# Editing a nanobody against Sporocytophaga YtfP

The target is YtfP, a gamma-glutamylcyclotransferase family protein from Sporocytophaga. The site combines a helical surface with neighboring strands and loops, and mixes leucines and tyrosines with polar and acidic residues.

Target sequence, possibly a single domain of the protein: MYLCSVKIEKIFVYGTLRKGGTAYHLMSSCMLLEEGITVSGFKLYDAGEYPFAFYTADPMDIITGDMFEIKEDILISLDEYEGEEYRKKVLPGFDCYIYILNKNNAPFLPVVSGGDWLLYKK

Starting nanobody: DVQLVESGGGLVQAGGSLGLSCAASGTSSRFFAMGWYRQAPGKQREMVATSFRSGALTYADSAKGRFTISRDNAKNTVYLQMNSLKPEDTAVYYCNYAEKIGFGAFKDYWGQGTQVTVSS

The predicted pose of the binder on its target:
């Protein structure tokens, strides 16, 4: 039997997949590397049951999220069901991916005050 | 709207086997994963096994080597074969169906649960 190695990637999640989020159970097999870290250059927008991250490139715009290791075949599932609304971006300054709004303009939605979905939804 | 029907639970002696099934109806192209979770009295619900749309399979450490998840896409049905059962496996087993509603955002559907009791 061959030892099969599956590529391990990193993702930054800022919404329902975070520890304590409503979809966290889908991350049960992923290693939580960092919890509650902040990254700059993004705003979160409130879409009701989940947030959008929008890339602003403004260092004053800060969001909070968690970083996970994820097996490539699970990451493929995330990518396969990427709607027209999102795209995957390499997070500046980290060796990981973030999923952001696939639009050039900020959405017409409320801003998540403080950039932390879990605190905002409390 | 997705509806889930679990079956296959029951009472079994330690060392025995059970097969669970969960049929989904009202499914959509936004399907992301189906899986099995369990909850023992006084404990939090925990993942047992997950089958992702991609074909990736994951297992809790407590299930590895004893349980096998499989999925029949034509029937929209997921199965859990449980072998070498222990009293610690006693719990209500829930089917989960996750569909994608946005990036990093999912909607969960849960079955009513089926009781598995493993006598010592």
């Amino acid at each position: 039997m061959y030892l099969c190695s599956v590529k391990i990637e990193k993702i930054f999640v800022y919404g329902t997949l975070r520890k304590g989020g409503t979809a966290y159970h889908l991350m049960s097999s992923c290693m939580l590397l960092e919890e509650g870290i902040t990254v700059s250059g993004f705003k979160l927008y409130d879409a009701g049951e989940y947030p959008f991250a929008f890339y602003t490139a403004d260092p004053m715009d800060i969001i909070t999220g968690d970083m996970f290791e994820i097996k490539e075949d699970i990451l493929i599932s995330l990518d396969e069901y990427e709607g027209e609304e999102y795209r995957k971006k390499v997070l500046p300054g980290f060796d990981c991916y973030i999923y952001i709004l696939n639009k050039n303009n900020a959405p017409f939605l409320p801003v998540v005050s403080g950039g932390d979905w879990l605190l905002y939804k409390k | 709207d997705v509806q889930l029907v679990e079956s296959g639970g029951g009472l079994v002696q330690a060392g025995g086997s059970l097969g669970l099934s969960c049929a989904a109806s009202g499914t959509s192209s936004r399907f992301f994963a189906m899986g099995w979770y369990r909850q023992a009295p006084g404990k939090q619900r925990e993942m047992v096994a997950t089958s992702f749309r991609s074909g990736a399979l994951t297992y809790a450490d407590s299930a590895k080597g004893r349980f096998t998840i499989s999925r029949d896409n034509a029937k929209n049905t997921v199965y859990l074969q449980m072998n070498s059962l222990k009293p610690e496996d006693t719990a209500v087993y829930y089917c989960n169906y996750a569909e994608k509603i946005g990036f990093g955002a999912f909607k969960d559907y849960w079955g009513q649960g089926t009781q598995v009791t493993v006598s010592s």

All structures and binding outcomes here are computed predictions, not measurements. Residues are numbered sequentially along each chain, not by an antibody scheme, and belong to the nanobody unless marked as the target's.

At the start, CDR1, CDR2 and part of the framework lie against the target's helices, while CDR3 also reaches its strands and loops. Each variant is made from, and compared with, the best design so far, called the working design.

## Lys100 to Met and Gly102 to Ser

Predicted affinity rises with these CDR3 edits. Lys100 forms a salt bridge with target Glu82 and a hydrogen bond to the backbone of target Tyr81. Methionine gives up both, but stays against that tyrosine and adds target Leu78. Ser102 rests on target Tyr50, which glycine only grazes. Better packing may outweigh the lost polar contacts, though neither edit is tested alone. Both are carried forward.

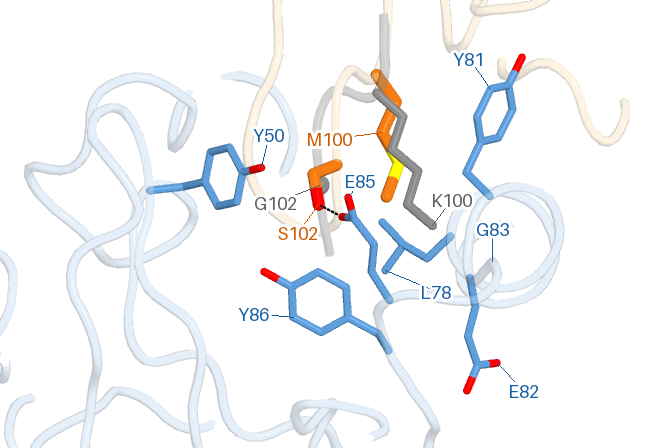
Lys100 to Met and Gly102 to Ser, with old side chains gray, new ones orange, and target residues, including Tyr50, Leu78, Tyr81 and Glu82, blue. Each close-up shows one of several predicted models, with close polar atoms joined by dashes; a bond that most other predictions lack is treated as absent in the text.

## Ala33 to Gln

The calculation strongly disfavors this CDR1 edit, and it is set aside. Glutamine reaches target Leu26, where alanine has no lasting contact, but framework Tyr37 loses its hydrogen bond to target His25. The longer side chain may disturb its neighbors in this design.

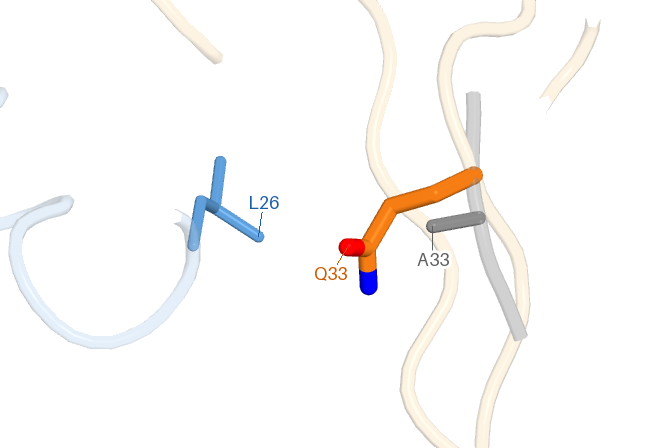
Ala33 to Gln beside target Leu26.

## Ser29 to Pro and Phe32 to Tyr

Predicted affinity falls sharply, so neither CDR1 edit is kept. Ser29 makes a backbone hydrogen bond to target Tyr81 that disappears with proline, a rigid residue with no amide hydrogen. Tyr32 retains phenylalanine's contacts with target Leu26, Ser77 and Leu78, but brings a hydroxyl to a largely nonpolar patch. Either edit could be responsible.

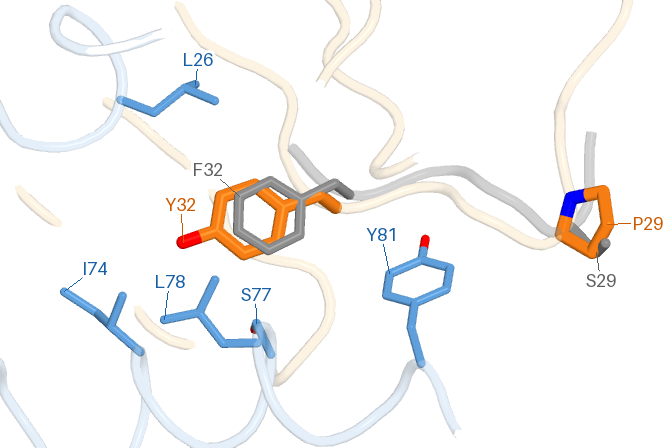
Ser29 to Pro and Phe32 to Tyr with target Leu26, Ser77, Leu78 and Tyr81.

## Ala105 to Gly

This CDR3 edit is computed to be favorable and joins the working design. Removing the methyl group loosens contact with target Tyr50, but Ile101 now lies against that ring, and Phe103 gains target Val13 and Tyr14. Glycine's flexibility plausibly lets the loop settle more closely.

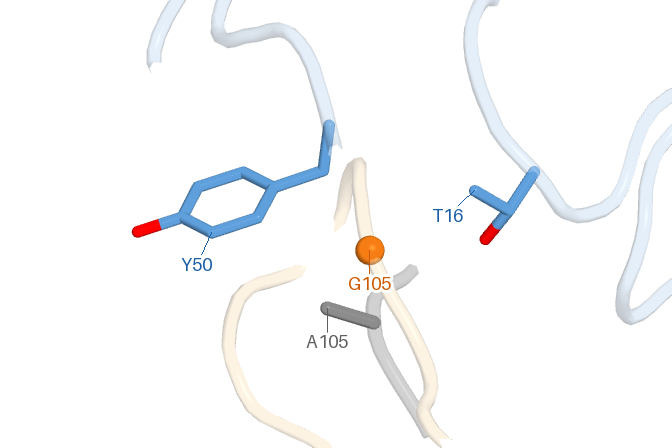
Ala105 to Gly near target Thr16 and Tyr50.

## Leu57 to Ile

Predicted affinity is essentially unchanged, and the working design keeps leucine. Both side chains merely brush target Lys71 from CDR2, consistent with a peripheral position. A new contact between Ser102 and target Phe52 brings no evident benefit.

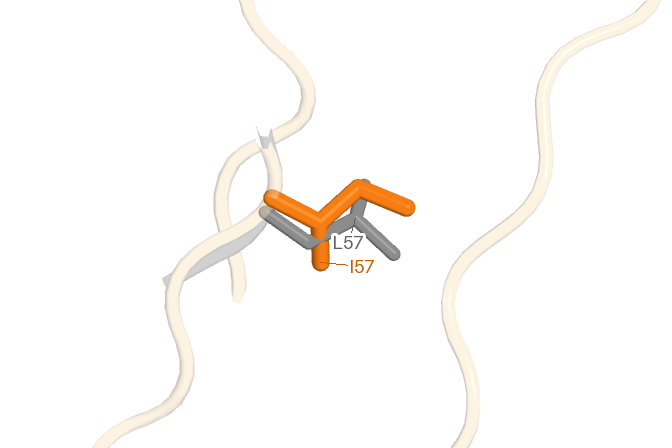
Leu57 to Ile, with no target residue near enough to draw.

## Arg30 to Trp, Phe52 to Thr and Gly104 to Asn

This variant is strongly disfavored by the calculation and is dropped. Beforehand, Arg30 skims target Tyr81, Phe52 lies on target Ile74, and the Gly104 backbone hydrogen-bonds to target Thr16. The edited nanobody cannot be placed reliably on the target, so contacts cannot show which edit does the harm.

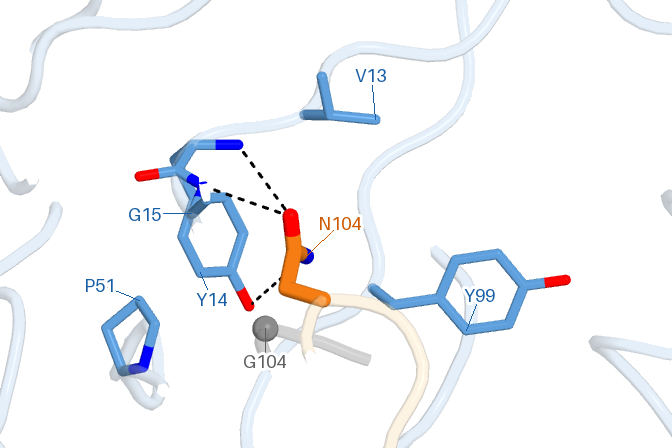
Gly104 to Asn with target Val13, Tyr14, Gly15, Pro51 and Tyr99.

## Phe103 to Asn

Predicted affinity falls, and Phe103 stays. Its ring sits among target Val13, Tyr14, Leu78 and Tyr99, whereas asparagine meets only target Tyr86 and Tyr99. A small polar amide seems a poor match for this hydrophobic pocket.

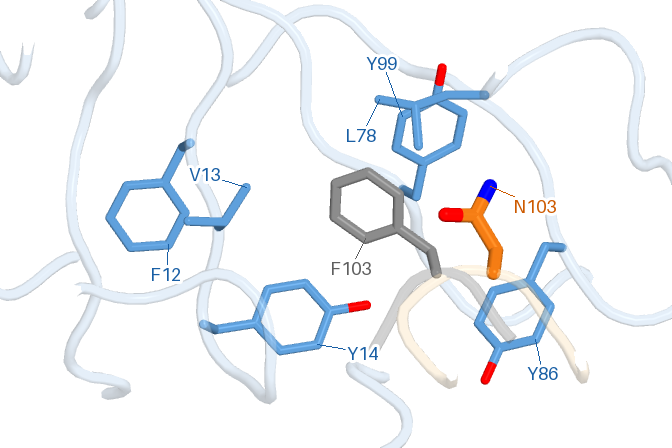
Phe103 to Asn among target Val13, Tyr14, Leu78, Tyr86 and Tyr99.

## Phe52 to Tyr and Ala56 to Ser

These CDR2 edits are computed to be unfavorable and are left behind. Tyr52 keeps phenylalanine's contact with target Ile74 and adds a hydrogen bond to the backbone of target Leu26. Ser56 stays on target Asp73 but loses alanine's contact with target Ile74. The new bond may not repay the cost of stripping water from the added hydroxyls.

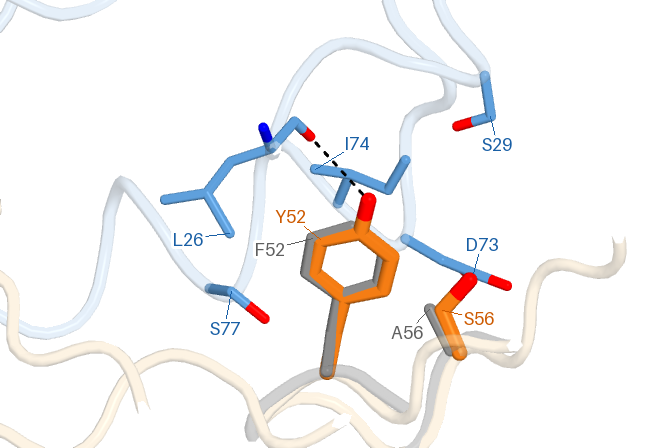
Phe52 to Tyr and Ala56 to Ser with target Leu26, Asp73 and Ile74.

## Ala33 to Gln, Leu57 to Ile and Asn96 to Leu

The calculation favors this combination, and all three edits enter the working design. Gln33 rests on target Leu26, which alanine hardly reaches. Ile57 has no lasting contact, and Leu96, like asparagine, only skirts target His25 and Leu26. Elsewhere, Arg30 gains a salt bridge with target Glu84, while Phe52 contacts target Ser29 and Thr58 hydrogen-bonds to it.

Tyr37 again loses a hydrogen bond to target His25, so that loss alone cannot explain the earlier Gln33 result. Leu96 may help accommodate the glutamine, but Gly105 and Ile57 also differ from that variant, leaving the cause open.

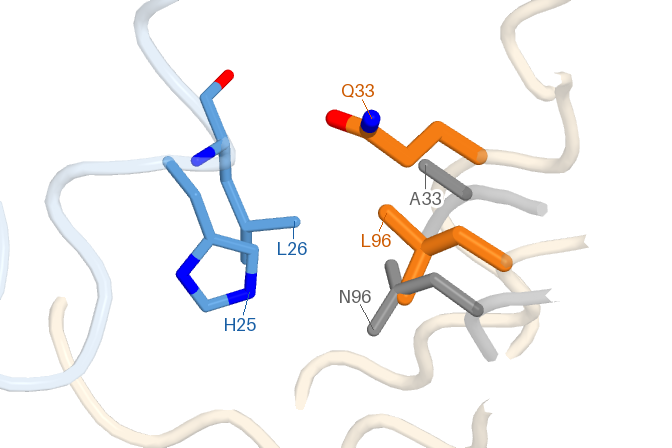
Ala33 to Gln and Asn96 to Leu beside target His25 and Leu26.

## Ser29 to Gly, Phe32 to Tyr and Ser102 to Ala

Predicted affinity falls, and the working design stands. Gly29 loses the backbone hydrogen bond to target Tyr81. Ala102 still touches target Tyr50 but lacks the hydroxyl that bonds to target Glu85, and Arg30 loses its salt bridge. Tyr32 keeps phenylalanine's partners. The lost polar contacts are a plausible cause, although no edit is isolated.

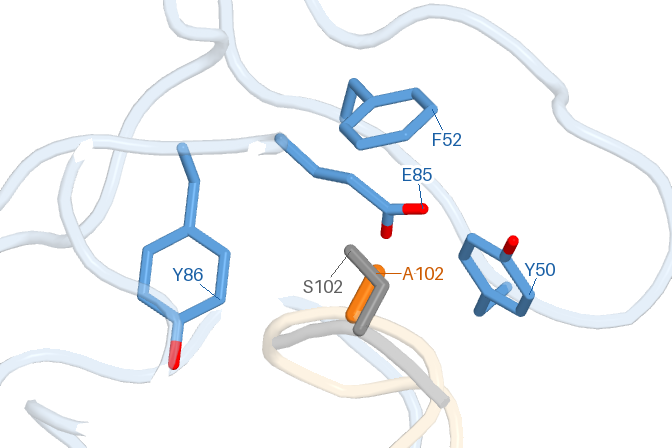
Ser102 to Ala with target Tyr50, Phe52, Glu85 and Tyr86.

## Phe103 to Asn in the updated working design

This time the edit is computed to be strongly unfavorable, and again it is not kept. Phenylalanine contacts target Val13, Leu17, Leu78, Tyr86 and Tyr99, and asparagine retains only the last. The links from Arg30 and Ser102 to target Glu84 and Glu85 also vanish, suggesting that the ring helps position the surrounding loops.

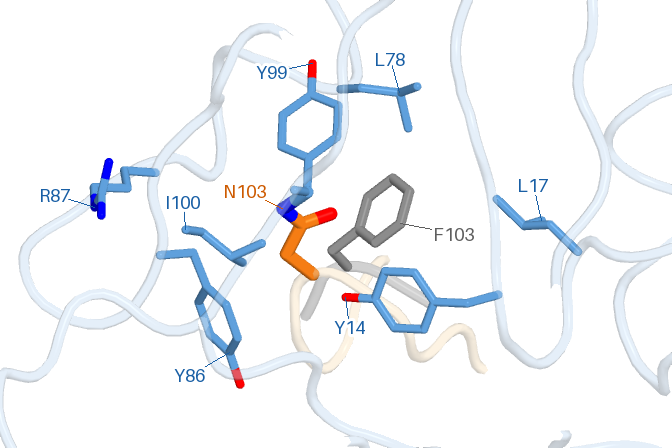
Phe103 to Asn with target Leu17, Leu78, Tyr86 and Tyr99.

## Phe103 to Leu

Predicted affinity falls steeply, so phenylalanine remains. Leucine touches only target Tyr86, and the same links to the target's glutamates are lost. Hydrophobicity alone appears insufficient: the pocket probably needs the ring's size and flat shape.

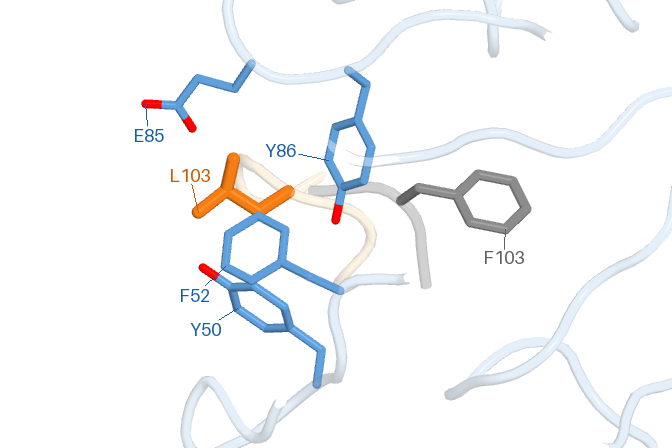
Phe103 to Leu, with the old binder overlaid on the new pose, near target Tyr50, Phe52, Glu85 and Tyr86.

## Gln33 to Tyr and Ser54 to Gln

The pair is heavily disfavored by the calculation and is discarded. In the working design, Gln33 lies on target Leu26, while Ser54 touches target Ile76 and hydrogen-bonds to target Ser77 and the backbone of target Asp73. Larger side chains might crowd this arrangement, but the variant yields no dependable complex in which to check.

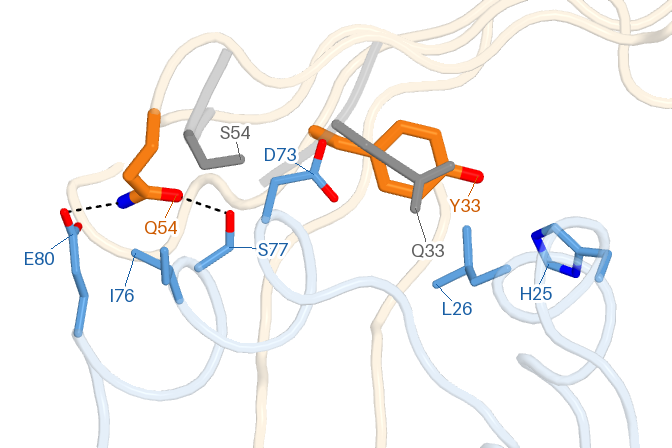
Gln33 to Tyr and Ser54 to Gln with target Leu26, Asp73, Ile76 and Ser77.

## Arg30 to Asn and Gln33 to Tyr

A large fall in predicted affinity rules out these edits. Short, neutral Asn30 loses arginine's contact with target Tyr81 and its salt bridge with target Glu84. Tyr33 still meets target Leu26, but Ser29, Tyr37 and Met47 each lose a contact. Both the missing charge and the added bulk may contribute.

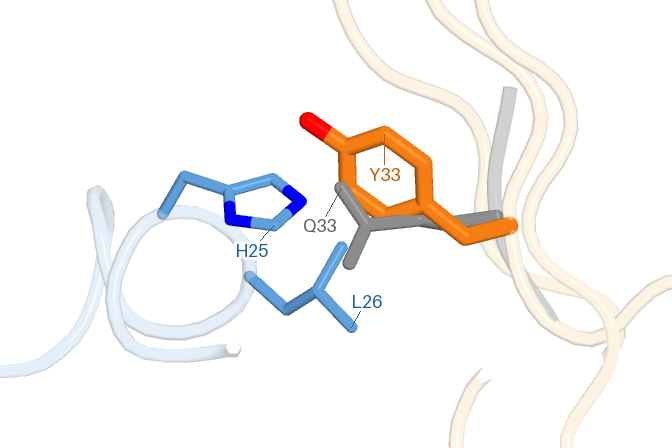
Gln33 to Tyr beside target His25 and Leu26.

## Phe31 to Leu and Met34 to Trp

Predicted affinity rises, and both CDR1 edits are kept. Their own contacts do not explain why: before and after, position 31 only grazes target Tyr81 and position 34 has no stable target partner. They may instead reshape the loop, since Phe32 gains contact with target Leu26, Gln33 hydrogen-bonds to that residue's backbone, and Tyr37 settles back against target His25.

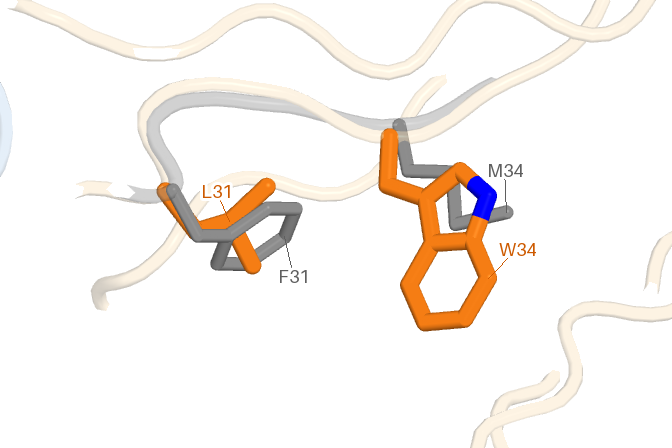
Phe31 to Leu and Met34 to Trp, with no target residue close enough to show.

## What the target wants from a binder

This last variant is the best overall, with predicted affinity far above the start and a confidently modelled interface. It carries Phe31 to Leu, Ala33 to Gln, Met34 to Trp, Leu57 to Ile, Asn96 to Leu, Lys100 to Met, Gly102 to Ser and Ala105 to Gly.

Final nanobody: DVQLVESGGGLVQAGGSLGLSCAASGTSSRLFQWGWYRQAPGKQREMVATSFRSGAITYADSAKGRFTISRDNAKNTVYLQMNSLKPEDTAVYYCLYAEMISFGGFKDYWGQGTQVTVSS

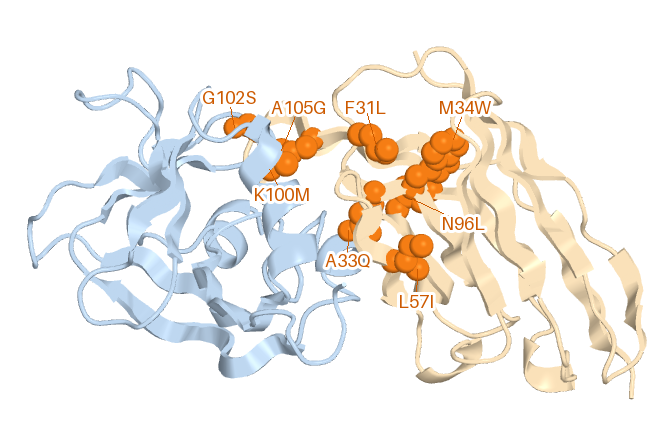
The final complex, with the target pale blue, the nanobody pale orange, and side chains that differ from the start as orange spheres.

The predictions most clearly favor an aromatic anchor, Phe103, among target Val13, Tyr14, Leu17, Tyr86 and Tyr99, with glycine nearby at 105. In the favored design, nonpolar Phe32, Met100 and Phe106 cover the patch around target Leu26 and Leu78, and Phe52 covers target Ile74.

Polar contacts surround this core. Positively charged Arg30 pairs with target Glu84, the small hydroxyl side chains of Ser54 and Ser102 bond to target Ser77 and Glu85, and the Ser29 backbone bonds to target Tyr81.

The predictions disfavor asparagine or leucine at 103. They also disfavor every variant with tyrosine at 32, 33 or 52, or with Ser29 or Arg30 replaced, though those edits always come with others. Glutamine at 33 is favored only in combination, so it is best judged together with the residues around it, including those that scarcely touch the target.